# Mutations in a minibinder against an ASCH domain-containing protein

The target is an ASCH domain-containing protein from Betaproteobacteria, and the sequence used may be one domain of it. Its site combines hydrophobic patches with basic side chains and exposed backbone. All structures and outcomes below come from a model that predicts structure, and none has been verified experimentally.

Target sequence: MKERPILFSAPMVRALLAGNKTQTRRILKSQGSATKATLGLANCHLGQPGDRLWVRETFAHIYRGNDKPESRRSDDVAYKADGFSVDPYVYGPWKPSIHIPRWASRINLVIKSVRVERLQDISEADALAEGITYGQLPDNPHDQQRARTWYRGLWEQINGAGSWEANPFVWVIEFERIEK

Starting binder, 71 residues: MSIDELYKKDPDNILQAVANQNLRDEFVKKAKGSDKNSPFYQFLKFLGMNVETLTAEELKKKLDKYDFYVI

A model of the two together, with the target as the first chain:
């Protein structure tokens, strides 16, 4: 069993904590490897079923006591996903998720399955499992694939215009939240 | 919106700038043109990259090896 870090934005962390997010998609680094990956002959960089992931998320250090902010050190952290208003007398500045240390990570996952798909083959059910919150569904009552439409928008927001149209092969990692 | 504006809104937007195929070139150029105290320079240094000696193309190739997706 191996353990690796994985990055999630504050909205995705909220989806993880709510139990709405059980999948993530990551572009295959070499698109020419897709046939081997589909046949199980190439390994996903995040791991295999049974391996664990520890979540990195946006955080801030919490100041202890009434010490001057610049001199304070603490093992306590605040997470942006929790919706705290940052108070500079209580919290340090928000820090990028990639810098969070392992001891401060609070969400652990176990990989249940890994497969390869083309990005645009995502189903409505899989798009829901990517962690949409109900109030974020596109406002179009005639769209039979509203979660997929939401996911396309999110994908292009993160990866850039044209990234959905490219329809790359992706690793689809299904996971389950576990206790530390 | 510029990379500076993205960072000001949320420091985690540095990951969006690196992951986004339309912003990556701008991010690398910004990091190479920044002083050593900038968050963009420090991000690449945190990843173990020699910002001073590597070309922009070399930095982009190294960044392609990482998974910066947050969804």
């Amino acid at each position: 069993m191996k353990e690796r870090p994985i990055l999630f934005s504050a909205p995705m962390v909220r989806a993880l904590l709510a139990g709405n997010k059980t999948q993530t998609r990551r572009i295959l680094k070499s698109q020419g490897s897709a046939t081997k990956a589909t046949l199980g002959l190439a390994n996903c960089h995040l791991g295999q079923p049974g391996d664990r992931l520890w979540v990195r998320e946006t955080f801030a250090h919490i100041y202890r006591g009434n010490d001057k902010p610049e001199s304070r050190r603490s093992d306590d952290v605040a997470y942006k996903a929790d919706g705290f208003s940052v108070d500079p007398y209580v919290y340090g500045p928000w820090k990028p998720s990639i810098h969070i240390p392992r001891w401060a990570s609070r969400i652990n996952l176990v990989i249940k399955s890994v497969r390869v798909e083309r990005l645009q083959d995502i189903s409505e059910a899989d798009a829901l499992a990517e962690g949409i919150t109900y109030g974020q569904l596109p406002d179009n009552p005639h769209d039979q694939q509203r979660a997929r439409t939401w996911y396309r928008g999110l994908w292009e927001q993160i990866n850039g215009a044209g990234s959905w149209e490219a329809n790359p092969f992706v690793w689809v990692i299904e996971f389950e939240r576990i206790e530390k | 919106m510029s990379i500076d504006e993205l960072y000001k809104k949320d420091p985690d937007n540095i990951l969006q700038a690196v992951a986004n195929q339309n912003l990556r070139d701008e991010f690398v150029k910004k990091a190479k043109g920044s002083d050593k105290n900038s968050p963009f320079y420090q991000f690449l240094k945190f990843l173990g990259m020699n910002v001073e000696t590597l070309t922009a193309e070399e930095l982009k190739k190294k960044l392609d090896k990482y998974d910066f997706y947050v969804i």

At the start, the binder's helix 2 lies against target W94 to I98, and its helix 4 meets I98 and H99. The binder loop from N20 to N22 contacts target N159 and A161. The binder's tail, Y66 to I71, runs past target K29, R26 and S9 and ends among hydrophobic residues that include L154 and I158. Each step mutates the reference, meaning the best design so far, and is compared with it.

## Step 1: D12Y and N20Q

With D12Y and N20Q together, the design ranks far lower, and no reliable binding pose emerges. In the reference, binder D12 in helix 2 hydrogen bonds to the side chain and backbone of target S97, while loop residue N20 rests on target N159. A bulky ring may not fit where the carboxylate sits, but the longer amide could also be responsible. Neither mutation is kept.

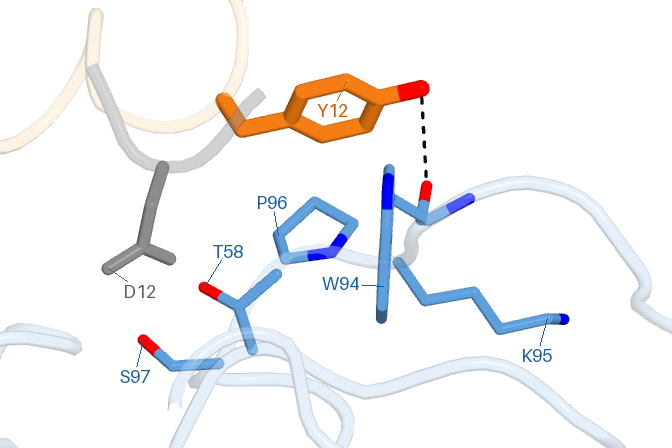
Binder D12Y near target P96 and S97, with the old side chain in gray, the new one in orange and target residues in blue. These views use one predicted model apiece and draw its polar contacts as dashes; some don't hold up in repeat predictions, and the text doesn't count them.

## Step 2: Y69S

Y69S, in the tail, makes the modelled interaction much stronger and becomes the reference. The tyrosine lies against target R26, I27 and N159. Serine keeps only the packing and backbone hydrogen bond with R26. Binder V70 gains contact with target I158, while binder I71 loses target M12. The ring is evidently dispensable, and removing it may let the tail settle more comfortably.

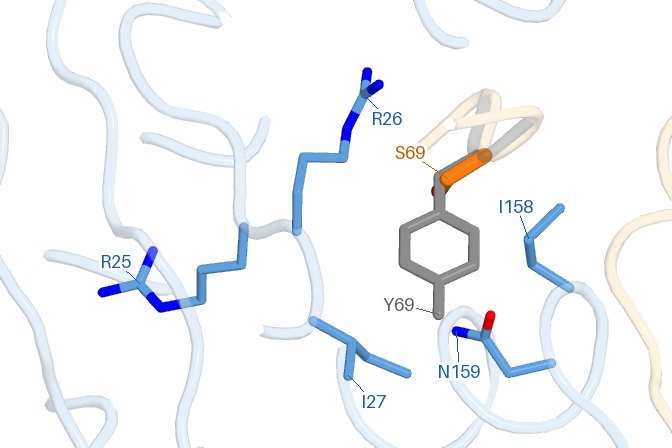
Binder Y69S beside target R26, I27 and N159.

## Step 3: F46A

F46A scores below the reference and is dropped. Binder F46, in helix 4, covers target I98 and H99, whereas alanine only grazes H99. Binder L47 picks up contact with I98, but binder Q16 loses its hydrogen bond to the target Q157 backbone. A methyl group is probably too small to cover this patch.

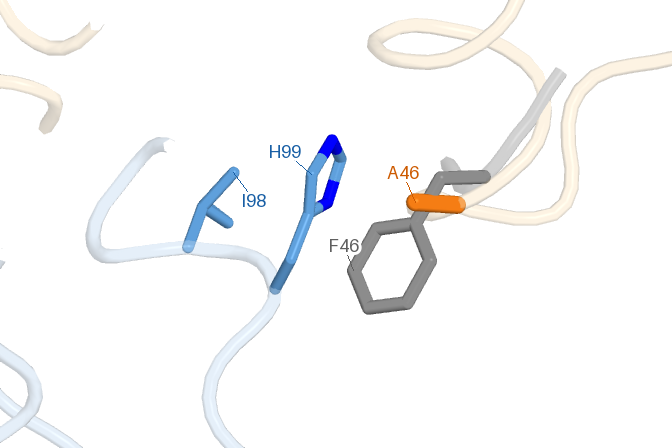
Binder F46A facing target I98 and H99.

## Step 4: F68M

The modelled interaction gets weaker with F68M, so the tail keeps its phenylalanine. Both side chains touch target I98. Elsewhere, binder I14 loses target P96, and the hydrogen bond from binder Q16 to target Q157 disappears. A rigid ring may support the surrounding interface better than flexible methionine, although the local contact shows no difference.

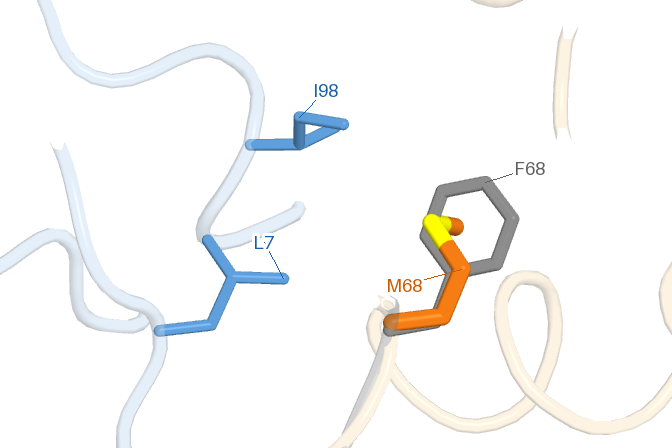
Binder F68M with target L7 and I98.

## Step 5: F46L

F46L ranks about level with the reference, which stays in place. Leucine holds target H99 but gives up I98, and its helix 4 neighbours fill in, with L47 reaching I98 and F43 reaching H99. Binder Q16 gains a hydrogen bond to the target I158 backbone, and binder I14 loses target P96. Together with the alanine result, this suggests that position 46 needs hydrophobic bulk but not necessarily a ring.

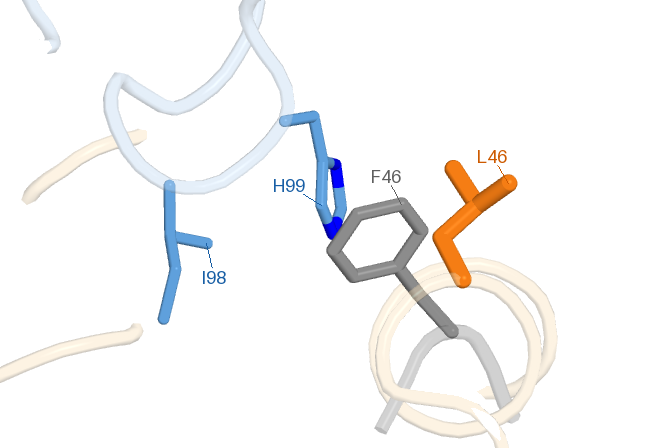
Binder F46L next to target I98 and H99.

## Step 6: P11L

P11L ranks far below the reference and is discarded, as the model cannot place the binder with confidence. Binder P11, near the start of helix 2, nestles against target W94, K95 and P96. Leucine is also hydrophobic, so the loss probably reflects proline's compact shape or the restraint it puts on the backbone.

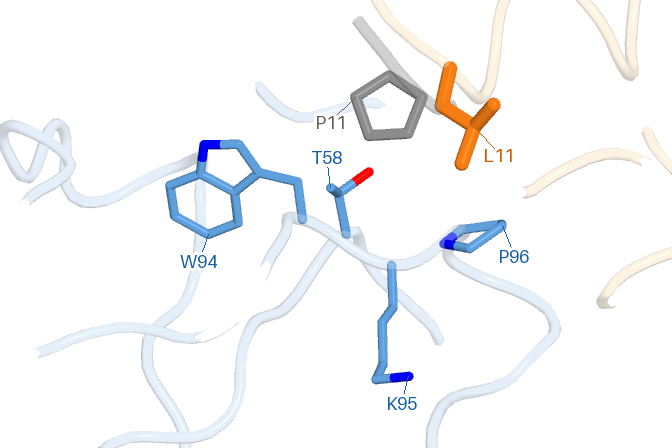
Binder P11L beside target W94, K95 and P96.

## Step 7: I71F

With I71F, at the binder's C-terminus, the design scores below the reference and is not retained. Phenylalanine keeps the isoleucine's contacts with target Y151, L154 and W155 and adds I158, which binder V70 loses. Its backbone still bonds to target T24 but trades R26 for target K21, and binder Q16 loses its bond to Q157. The larger ring may shift the tail rather than improve its fit.

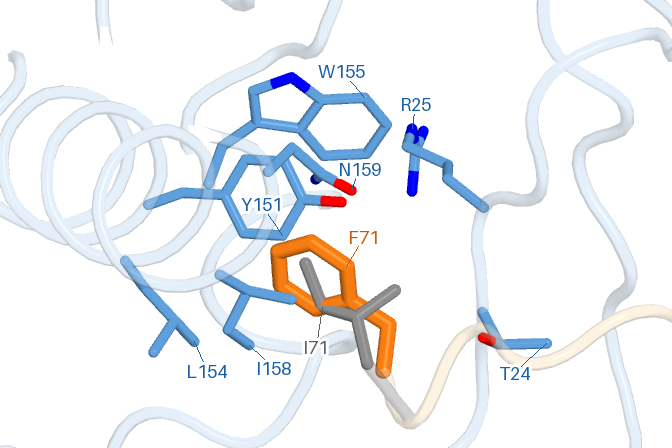
Binder I71F among target T24, Y151, L154, W155 and I158.

## Step 8: D10Q and L47I

Combining D10Q and L47I makes the modelled interaction much weaker, and both are dropped. Binder D10, in the loop before helix 2, lies against target K80, which glutamine hardly reaches. Position 47 in helix 4 only brushes target I98 with either side chain. Losing a negative charge beside lysine is a plausible cause, but a β-branched isoleucine could also disturb the helix.

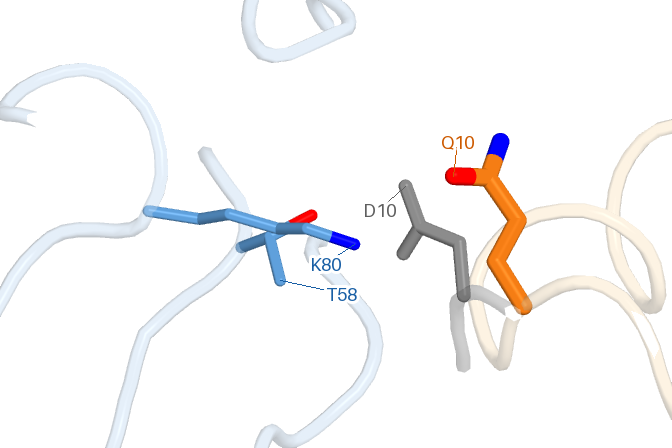
Binder D10Q near target T58 and K80.

## Step 9: P11K

P11K scores far below the reference, so proline stays. Lysine makes no lasting contact with the target, giving up W94, K95 and P96. The adjacent binder D12 loses its packing and a hydrogen bond with target S97 and touches T58 instead. Since leucine also fares badly here, the missing proline is a likelier explanation than the added charge alone.

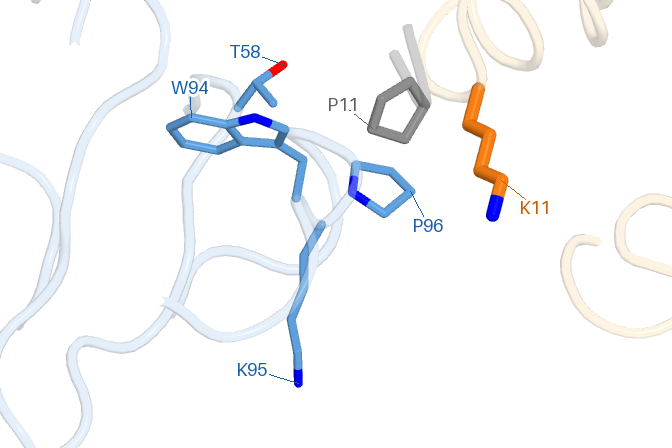
Binder P11K with target T58, W94, K95 and P96.

## Step 10: Y7F

Y7F ranks lower and is set aside. Binder Y7, in helix 1, sits at the edge of the interface and lightly touches target W94 and P96. Without the hydroxyl, only a faint contact with P96 remains. Such marginal contacts do not readily explain the drop.

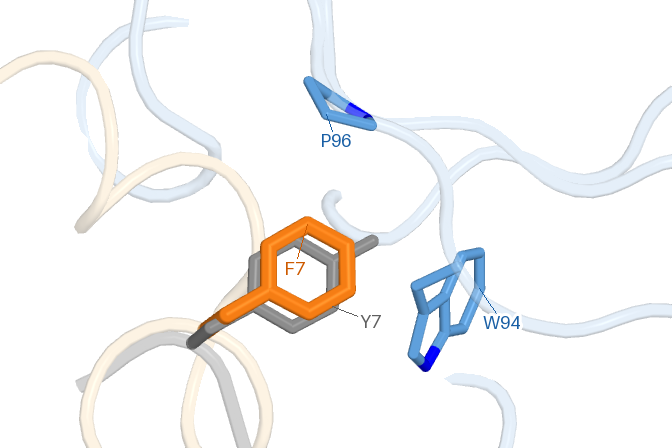
Binder Y7F near target W94 and P96.

## Step 11: I14V

The modelled interaction weakens with I14V, leaving the reference unchanged. Isoleucine and valine both rest on target P96 from helix 2, and binder N20 gains contact with target N159. No lost contact accounts for the result, though the smaller valine may pack less snugly.

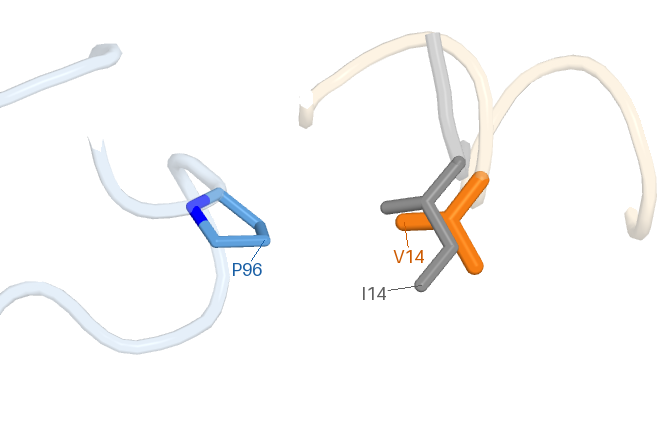
Binder I14V against target P96.

## Step 12: Y7K

Y7K also scores below the reference and is not kept. Lysine loses the tyrosine's light contact with target W94 and P96. Binder D12, I14 and F43 lose their packing on target S97, P96 and I98, respectively, although binder N20 and N22 gain contacts with target N159 and A161. Both substitutions at position 7 suggest that tyrosine, hydroxyl included, helps arrange this side of the binder.

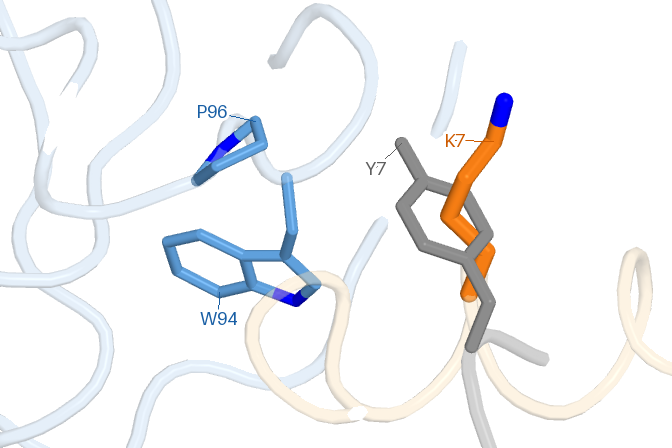
Binder Y7K alongside target W94 and P96.

## Step 13: D12E

D12E ranks higher and is carried forward with Y69S. Glutamate preserves the aspartate's packing and hydrogen bonds with target S97, and it adds a hydrogen bond to target T58. Binder P11 loses contact with target K95. The extra methylene apparently lets the same charged group bridge the threonine and the serine.

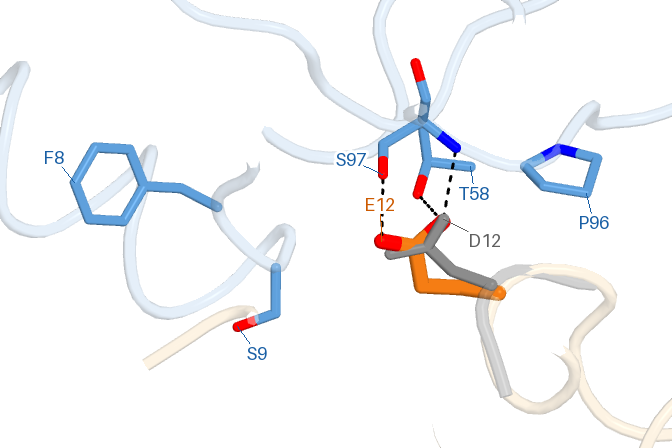
Binder D12E near target T58, P96 and S97.

## Step 14: Y66D

Y66D weakens the modelled interaction, and the tyrosine is retained. Either residue bonds to target K29 through the binder's backbone, and the aspartate forms no salt bridge with that lysine. Binder L15 also loses contact with target L7. The ring may help hold the start of the tail, but the contacts leave the cause unclear.

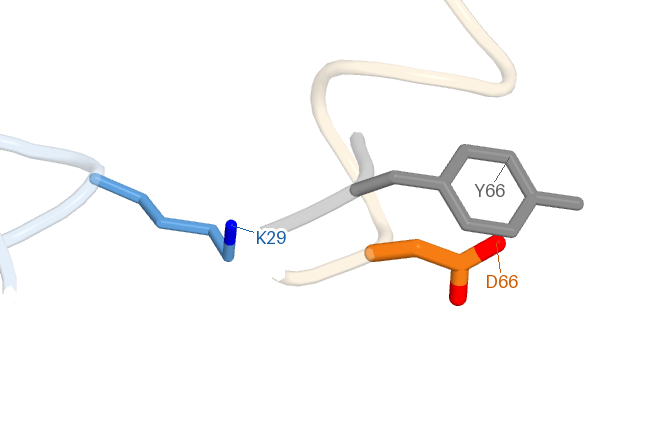
Binder Y66D beside target K29.

## Step 15: E12R and F43Y

The pair E12R and F43Y ranks far lower, gives no dependable pose and is discarded. Arginine replaces the carboxylate that accepts hydrogen bonds from target T58 and S97 with a long, positive side chain. In helix 4, F43Y adds a hydroxyl to a ring that rests on hydrophobic target I98. Either change could be disruptive, and this step cannot separate them.

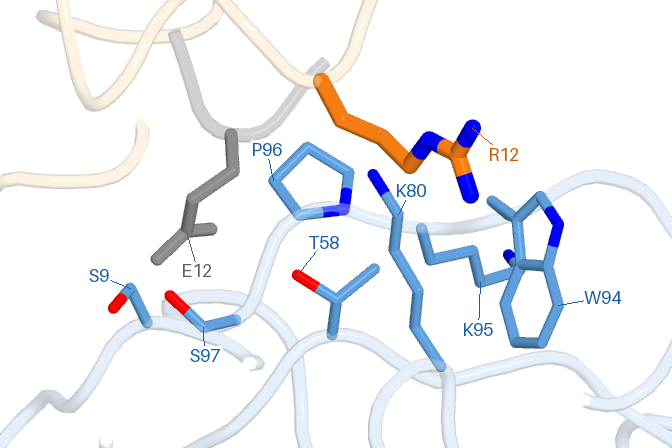
Binder E12R with target T58, K80, P96 and S97.

## Step 16: Q16Y and I71A

Together, Q16Y and I71A score above the reference and replace it. In helix 2, binder Q16 only skims target Q157 and I158, while tyrosine packs against both. At the C-terminus, alanine gives up target Y151 and W155, keeps L154 and I158, and gains M12. Its backbone bonds to target K21 as well as T24.

The binder's loop also engages, with N20 resting on target N159 and Q21 hydrogen bonding to the backbone of N159 and A161. A broader side chain at 16 and a smaller one at 71 may jointly seat the binder better, but neither is tested alone.

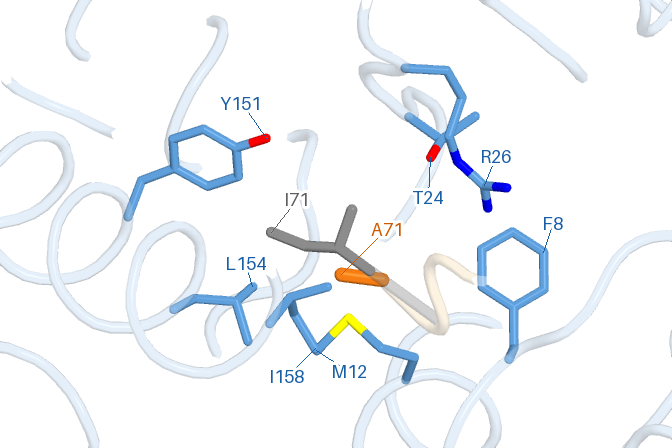
Binder I71A among target M12, T24, L154 and I158.

## Step 17: Q21L

With Q21L, the modelled interaction becomes much weaker, so glutamine remains. Binder Q21 pairs its backbone with that of target N159 and also bonds to the A161 backbone. Leucine has no polar side-chain group and keeps only a slight touch on N159. Binder E12, L15 and N20 lose packing on target S97, L7 and N159, respectively, suggesting that the glutamine helps position more than its own loop.

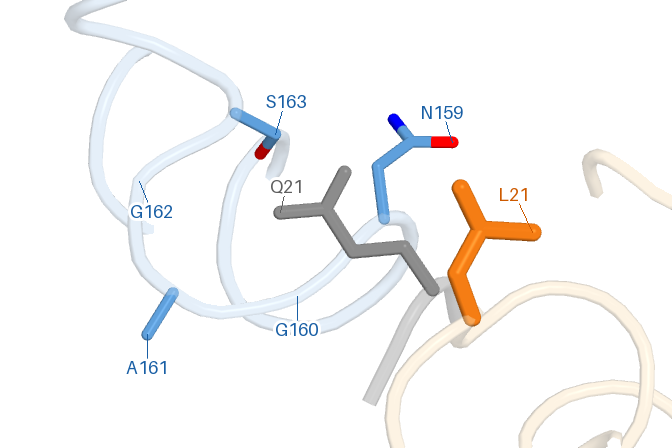
Binder Q21L along target N159, G160 and A161.

## Step 18: N20M

N20M ranks far lower and is dropped. Binder N20 rests on target N159 and makes a backbone-to-backbone hydrogen bond with I158. Methionine loses both and simply lies against I158. Binder L15 also loses target L7 and I98, and binder Y16 loses Q157. Asparagine may favor a loop shape that presents the backbone to the target.

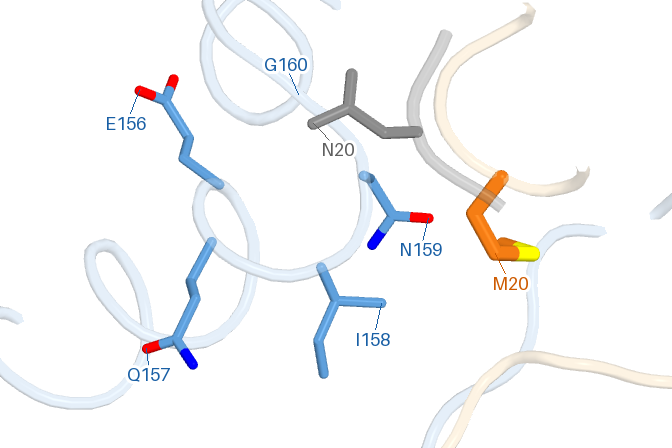
Binder N20M near target Q157, I158 and N159.

## The final design

The best design overall is the one from step 16, carrying D12E, Q16Y, Y69S and I71A. It ranks far above the start, and its interface is predicted with confidence.

Final sequence: MSIDELYKKDPENILYAVANQNLRDEFVKKAKGSDKNSPFYQFLKFLGMNVETLTAEELKKKLDKYDFSVA

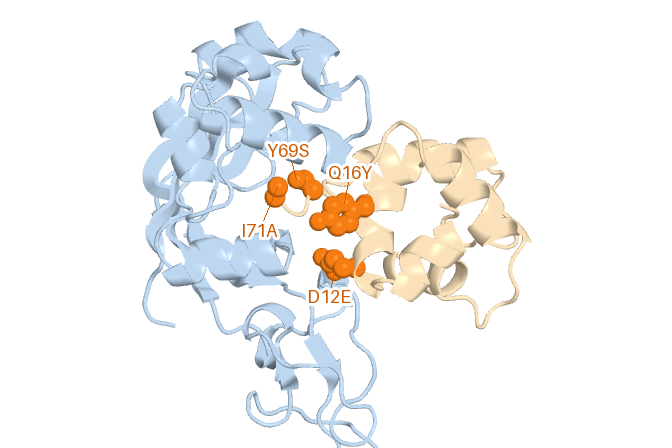
The whole final complex, with the target in pale blue, the binder in pale orange and side chains that differ from the start as orange spheres.

## What this target wants from a binder

Around target W94 to H99, the predictions favor proline at binder position 11 and glutamate at 12, where it reaches both T58 and S97. Binder I14 covers target P96, while binder L15, F43, F46 and F68 surround target I98. Position 46 accepts leucine about as well as phenylalanine. The tyrosines at binder positions 7 and 66 are preferred to the replacements tried, despite their limited side-chain contact with the target.

Along target Q157 to A161, the predictions favor asparagine at binder position 20 and glutamine at 21, which make hydrogen bonds to the target's backbone. In the tail, they favor a small serine at 69, with backbone bonds running from there through V70 and A71 to target R26, S9, K21 and T24. Tyrosine at 16 and alanine at 71 are supported only as a pair. Binder D10 and D67 form salt bridges with target K80 and R26, though neither is tested alone.

The changes to avoid, by these predictions, are replacing binder P11, making positions 20 or 21 hydrophobic, trimming the side chains at 14 to valine or 46 to alanine, exchanging F68 for methionine, and placing a large ring at 69 or 71.